# Fitting a nanobody to a crAss001_48 related protein

How can one binder suit a surface that is oily in some places and charged in others? Hydrophobic side chains favor burial, while charged ones need water or a polar partner. That was the problem posed by the helices and adjoining loop of this target, a crAss001_48 related protein from Pseudomonas.

Target sequence: MRSKLADAAAPHPIAGDISHYPPHQQRVLIEYVELGDKLNKLNGFLETDLFKSLSAAEQERMTVQRGAMGDYHGVLADRIAAFGGEA

Starting nanobody: QVQLVESGGGLVQAGGSLRLSCAASGIISNPATVGWYRQAPGKERELVAGIIVIVGITYYADSVKGRFTISRDNAKNTVYLQMNSLKPEDTAVYYCAAKEYRGYSLAYWGQGTQVTVSS

Here is the predicted structure of the unmutated complex.
């Protein structure tokens, strides 16, 4: 379960046709959407003047963070693509 | 190069409907998600609805669930947002976005279309 205990009563942002997937696949779908949203926000921040005013070291760390998030997001996409079964 | 162009915004009374369109002017060669965000004055841009392209699963913010429907016409490379039962709090600039599969891809963003819902 990807939601924290404090969010147990709150509806998840993914609404629609995921209830028919097994719970572990539902978790992957939810994480994929959440990570994508965080990645979009980080990408937006990296284009701001505020980001450009940070130290070079912090700019580099956040750029590396974006890369790691992007790679993970891509792996989740690969897992989602495999839900129909390759194995 | 890819440009996304939103249309269909305007002024509408509460309870009314609008249909937004988002057309791509180039080829997004491997889209992972396509969708809609909105930004009201003084607020951060927030997710409204999206499609996970690989499996065709739609998803919605809680605030619009049951009122808005996202769809995609792959042949025309166009994404739609049907907005029903509009409320004054839906007033915002609406942006479409598409994210490529793999890599660090920024979402491709449109310029936005204004939606204003009067009471």
């Amino acid at each position: 379960m990807r939601s924290k205990l404090a969010d147990a009563a709150a509806p998840h942002p993914i609404a629609g046709d995921i209830s028919h997937y097994p719970p572990h696949q539902q978790r992957v779908l939810i994480e994929y959407v959440e990570l994508g949203d965080k990645l979009n926000k980080l990408n937006g921040f990296l284009e701001t003047d505020l980001f450009k005013s940070l130290s070079a070291a912090e700019q580099e760390r956040m750029t590396v963070q974006r890369g790691a998030m992007g790679d993970y997001h891509g792996v989740l996409a690969d897992r989602i693509a495999a839900f129909g079964g390759e194995a | 190069q890819v440009q996304l162009v939103e249309s269909g915004g305007g002024l509408v009374q509460a309870g009314g409907s609008l249909r937004l369109s988002c057309a791509a002017s180039g080829i997004i060669s491997n889209p992972a998600t396509v969708g809609w965000y909105r930004q009201a004055p003084g607020k951060e841009r927030e997710l409204v609805a999206g499609i996970i392209v690989i499996v065709g699963i739609t998803y919605y913010a809680d605030s619009v669930k049951g009122r808005f429907t996202i769809s995609r016409d792959n042949a025309k490379n166009t994404v739609y947002l049907q907005m029903n039962s509009l409320k004054p709090e839906d007033t915002a600039v609406y942006y479409c976005a598409a994210k490529e599969y793999r890599g660090y891809s920024l979402a491709y963003w449109g310029q936005g279309t204004q939606v204003t819902v009067s009471s």

The structures were all predicted, and each mutation's effect was judged by computation rather than measurement. Numbering runs sequentially along each chain, without an antibody scheme. Each round mutated the best nanobody so far, which we will call the template. The first template had no reliable binding pose.

## 1. Y59W

We began in CDR2, where Tyr59, with no dependable contacts yet, became tryptophan. The ranking was essentially unchanged and the template stayed. The larger ring left the pose just as uncertain.

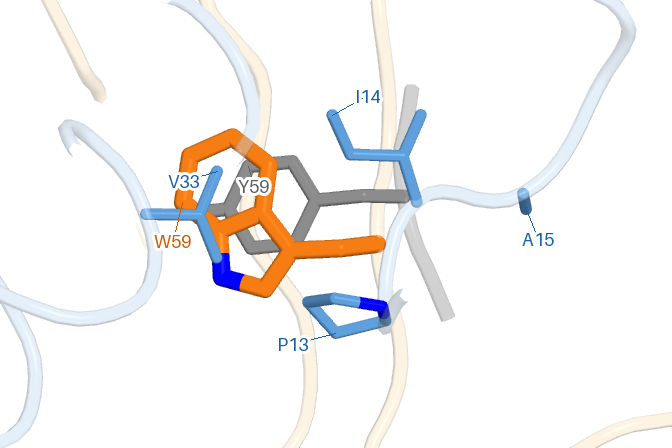
Y59W near target Pro13, Ile14, Ala15 and Val33, with the old side chain gray, the new one orange and the target's residues blue. Throughout, dashed lines are the polar contacts of just the one model drawn; only those that persist from model to model count as bonds in the text.

## 2. Y101R

In CDR3, Tyr101, also without a known partner, became arginine. This ranked better and became the template. A credible pose appeared, with Arg101 lying against target Ala77 and forming a salt bridge to Asp78. That charge pairing probably helped locate the loop.

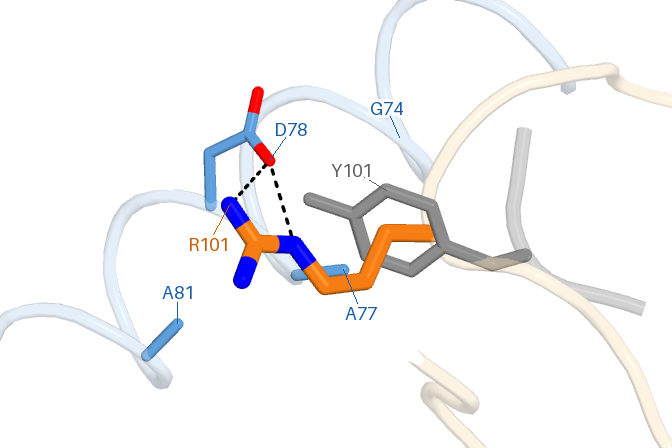
Y101R near target Gly74, Ala77, Asp78 and Ala81.

## 3. K99Y

CDR3's Lys99, which rested on target His73, became tyrosine. The score could hardly separate the two, so lysine stayed. Tyr99 kept the His73 contact and hydrogen-bonded to the target's Gly36 backbone. Elsewhere, binder Tyr104 traded target Arg66 for Asp71, and binder Ile52 left target Val33. Gains and losses may have cancelled.

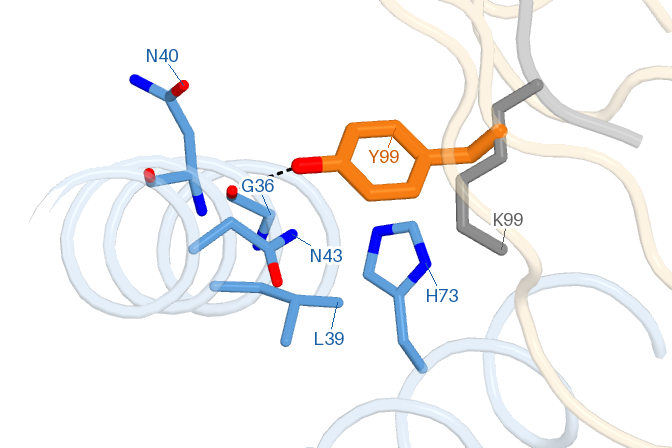
K99Y near target Gly36, Asn40 and His73.

## 4. Y59Q

Binder Tyr59, now seated against target Ile14 and Val33, became glutamine. The variant was inferior by the score and was dropped. Its pose was unreliable, plausibly because a flexible amide covers two hydrophobic side chains less well than a ring does.

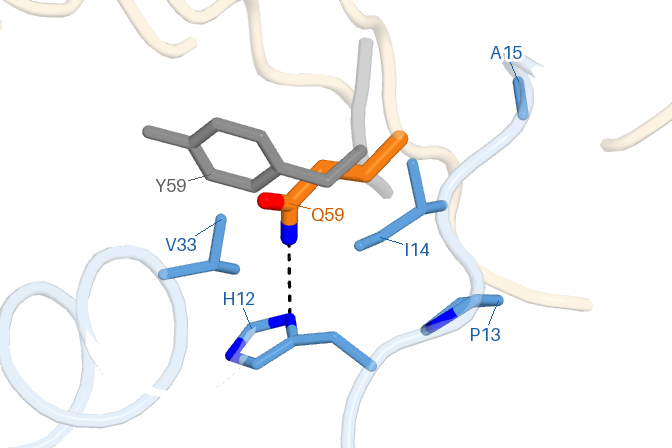
Y59Q near target Pro13, Ile14 and Val33.

## 5. V55W/Y59V

In CDR2, Val55, which touched target Ile80, became tryptophan, while Tyr59, on target Ile14 and Val33, became valine. The pair ranked far worse and was discarded. No trustworthy pose remained. Crowding at 55, lost coverage at 59, or both could explain it.

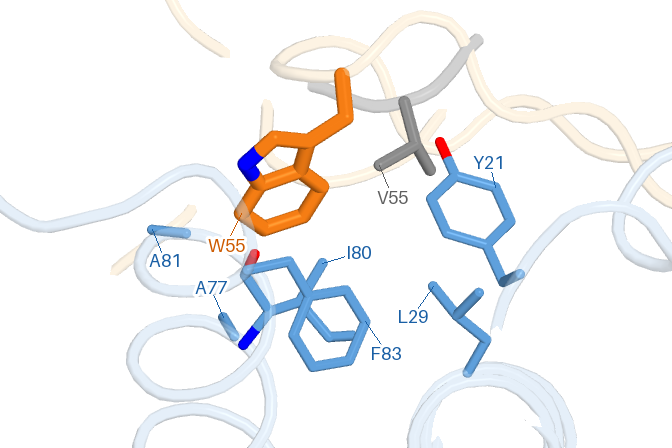
V55W near target Tyr21, Leu29, Ile80 and Phe83.

## 6. I57N

CDR2's Ile57 nestled among target Ile14, Ile18, Tyr21 and Leu29, and this round made it asparagine. The mutation was expected to hurt greatly, so isoleucine stayed. The model no longer settled on a pose. Burying an amide in this oily cluster would likely cost hydration with little in return.

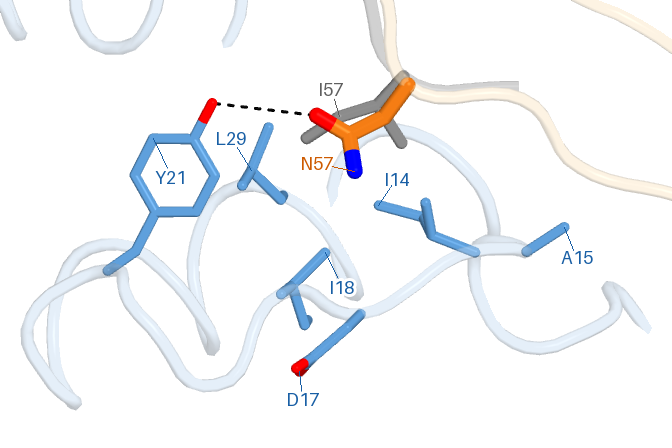
I57N near target Ile14, Ile18, Tyr21 and Leu29.

## 7. R102I

Arg102 in CDR3, which formed a salt bridge with target Asp78, became isoleucine. This ranked worse and was set aside. The pose became uncertain, suggesting that positive charge near Asp78 helped hold it.

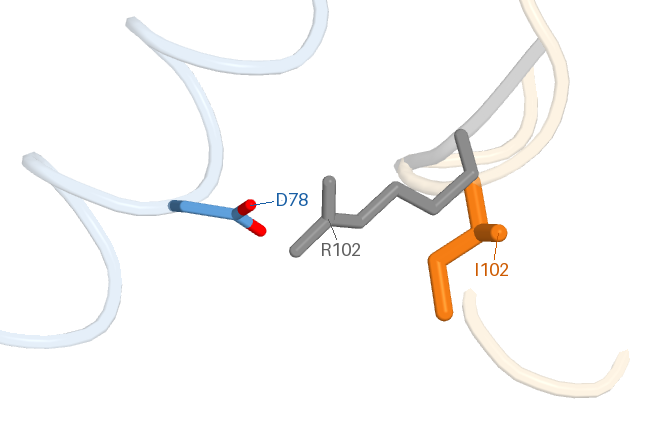
R102I near target Asp78.

## 8. I54A

Back in CDR2, Ile54, lying against target Ala81, was trimmed to alanine. The result was superior by the score and became the template. Ala54 still reached Ala81, although binder Ile52 lost touch with target Val33. A methyl group was apparently enough, perhaps letting the loop sit more comfortably against the helix.

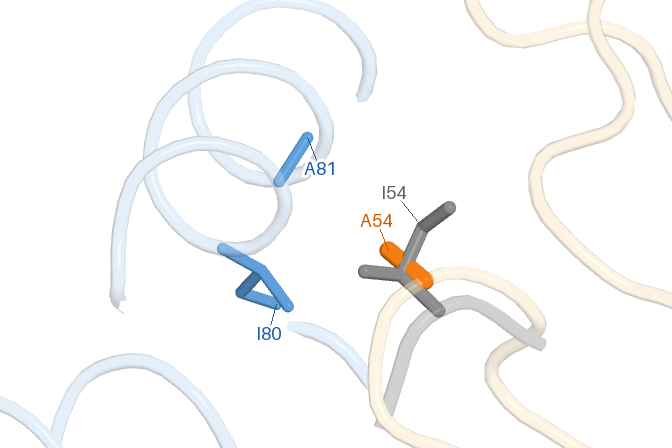
I54A near target Ile80 and Ala81.

## 9. I57V/Y104R

Binder Ile57, in the hydrophobic cluster, became valine, and CDR3's Tyr104, against target Arg66 and Gly67, became arginine. Together they were expected to help, and both were carried forward. Val57 retained only target Ile14 and Ile18, while Arg104 found no stable partner. These contacts did not explain the gain, and neither mutation could be credited alone.

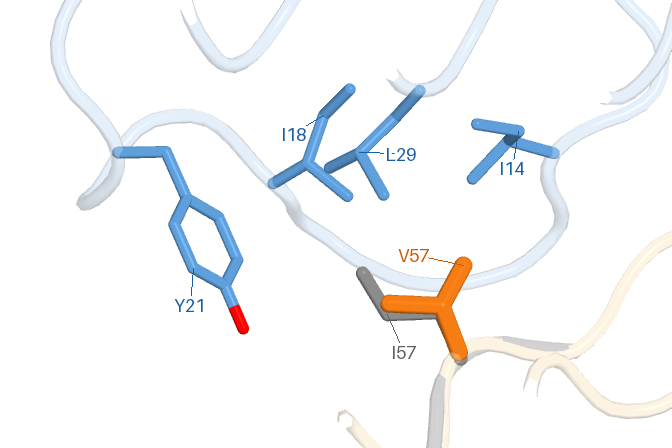
I57V near target Ile14, Ile18, Tyr21 and Leu29.

## 10. A54F/V55F

Binder Ala54 and Val55, touching target Ala81 and Ile80 respectively, both became phenylalanine. This was far inferior by the score, and the template stood. The variant had no convincing pose. Two adjacent rings were probably more than the space beside this helix could hold.

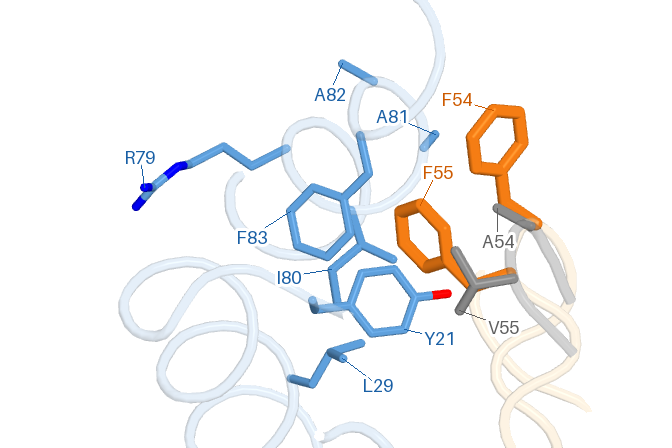
A54F/V55F near target Ile80, Ala81 and Phe83, with the variant laid onto the earlier design's pose.

## 11. K99V/R104Y

Binder Lys99, by now only grazing target His73, became valine, and the unpartnered Arg104 returned to tyrosine. The combination ranked worse and was dropped. Val99 made no lasting contact, whereas Tyr104 met target Leu39, Gly67 and Gly70, and framework Arg45 gained a hydrogen bond to target Asn40. The added contacts left the decline unexplained.

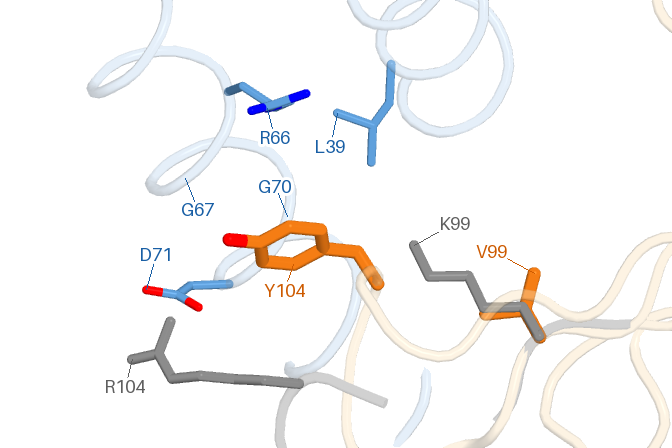
K99V/R104Y with target Leu39, Gly67, Gly70 and Asp71, the old binder laid onto the new pose.

## 12. T58V

CDR2's Thr58, whose backbone hydrogen-bonded to that of target Ala15, became valine. The ranking held about level, and threonine stayed. The bond survived, as one might expect when it needs no side-chain atoms, though binder Val57 slipped off target Ile18.

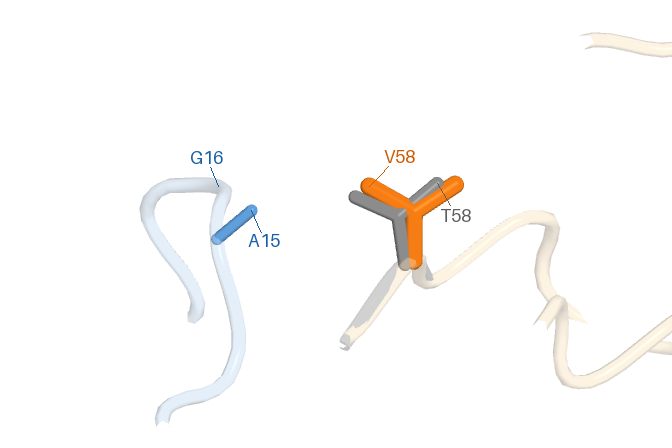
T58V near target Ala15 and Gly16.

## 13. A54K/R104Y

Binder Ala54, on target Ala81, became lysine, and Arg104, still without a steady partner, became tyrosine. The pair was expected to hurt and was not kept. Lys54 still touched Ala81 and Tyr104 touched target Gly70, but binder Arg45 lost a backbone hydrogen bond to target Asn40. Either the length of lysine or the return of tyrosine could have been responsible.

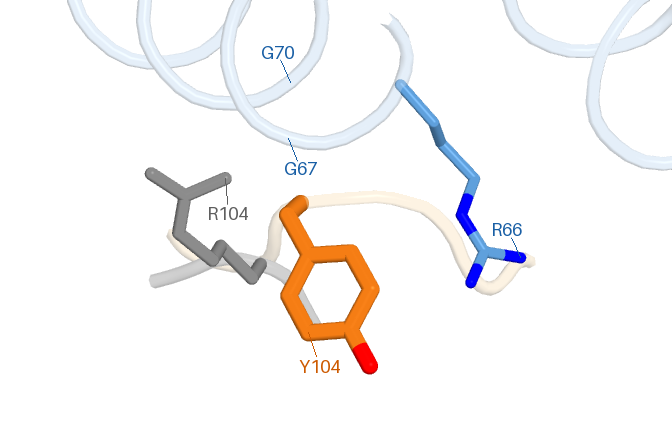
R104Y with target Arg66, Gly67 and Gly70, the old binder laid onto the new pose.

## 14. A54L

Next, binder Ala54, against target Ala81, was changed on its own, to leucine. This ranked far worse, so alanine remained. Leu54 kept that contact, but binder Arg45 lost its bond to target Asn40, and binder Val57 left target Ile18. As isoleucine had also trailed alanine, bulk here probably disturbed the fit elsewhere.

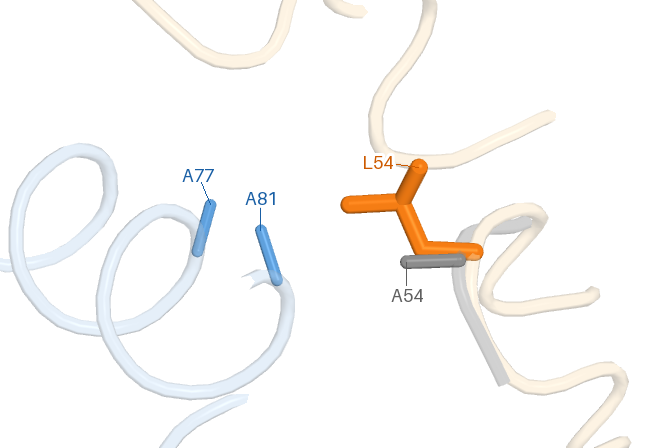
A54L near target Ala77 and Ala81.

## 15. T33P

In CDR1, Thr33, which leaned on target Tyr32, became proline. The variant was markedly inferior by the score and was discarded. The pose shifted, Pro33 had no consistent contact, and binder Arg101 came away from target Ala81. Proline lacks both a hydroxyl and a backbone NH, and its rigid ring may have distorted the loop.

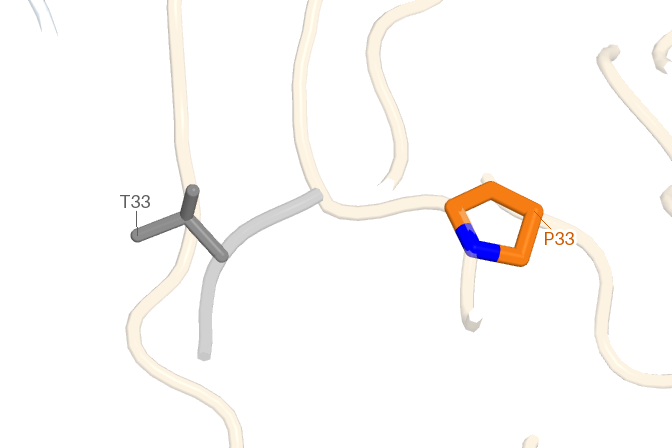
T33P, with the old binder laid onto the new pose and no target residue close enough to draw.

## 16. V57F/R102K

Binder Val57, on target Ile14 and Ile18, became phenylalanine, and Arg102, paired with target Asp78, became lysine. They ranked worse, leaving the template in place. Phe57 touched target Ile18 and Leu29, while Lys102 held no partner. Binder Thr58 lost its backbone bond to target Ala15, and binder Tyr59 left target Pro13. The ring may have displaced this strand, or the missing salt bridge may have mattered; new contacts from binder Thr33, Arg45 and Arg104 did not compensate.

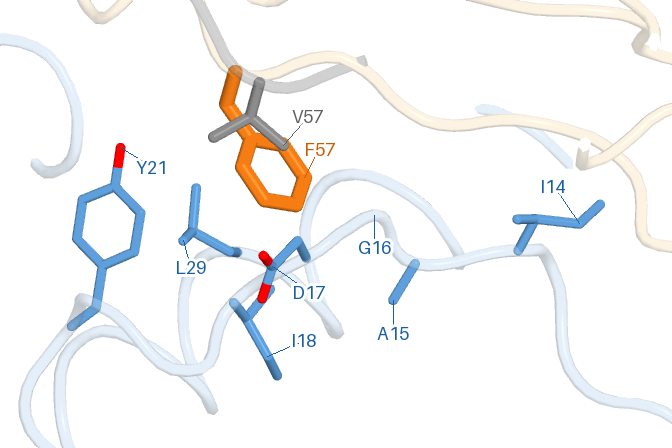
V57F near target Ile14, Ala15, Ile18 and Leu29.

## 17. T33S/E100S

Binder Thr33, against target Tyr32, and CDR3's Glu100, which had no steady contact, both became serine. This was superior by the score and became the template. Ser33 still touched Tyr32 and now hydrogen-bonded to it, while Ser100 remained free. Binder Arg102 gained a backbone hydrogen bond to target Asp78, and Arg104 engaged target Gly67, although Arg45 lost target Asn40 and Arg101 lost target Ala81. The new bonds may have helped, as may removing negative charge from a loop facing aspartates, but the two mutations were not separated.

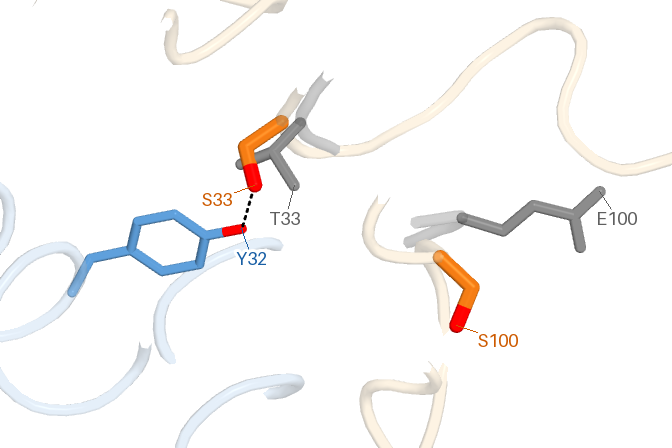
T33S/E100S with target Tyr32.

## What this target wants

The best design carried T33S/I54A/I57V/E100S/Y101R/Y104R. It ranked far better than the start, with a confident predicted interface.

Final nanobody: QVQLVESGGGLVQAGGSLRLSCAASGIISNPASVGWYRQAPGKERELVAGIIVAVGVTYYADSVKGRFTISRDNAKNTVYLQMNSLKPEDTAVYYCAAKSRRGRSLAYWGQGTQVTVSS

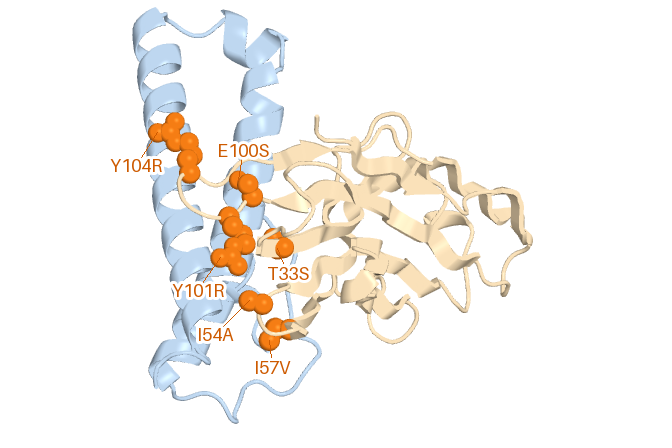
The final complex, with the target pale blue, the binder pale orange and side chains that differ from the start as orange spheres.

The predictions favored a compact, hydrophobic CDR2: alanine at 54 against target Ala81, valine at 55 against Ile80, an aliphatic residue at 57 among Ile14, Ile18 and Leu29, and tyrosine at 59 over Ile14 and Val33. Binder Ile52 covered target Tyr32 and Ile80, while the backbones of binder Thr58 and Tyr60 paired with target Ala15 and Pro13.

Around that core, they favored polar groups: serine at 33 for target Tyr32, binder Tyr37 and Lys99 for target Asn40, and binder Ser105 for target Gly70 and His73. Facing the target's aspartates, they favored an arginine-rich CDR3. Arg101 first brought a credible pose, though it kept no steady contact in the final model, where Arg102 bonded to target Asp78 and Arg104 formed a salt bridge with target Asp71.

The predictions argued against bulk at 54, amides at 57 or 59, proline at 33 and a hydrophobic replacement for Arg102. Large rings at 55 or 57 were also suspect, though they were only tried alongside other mutations.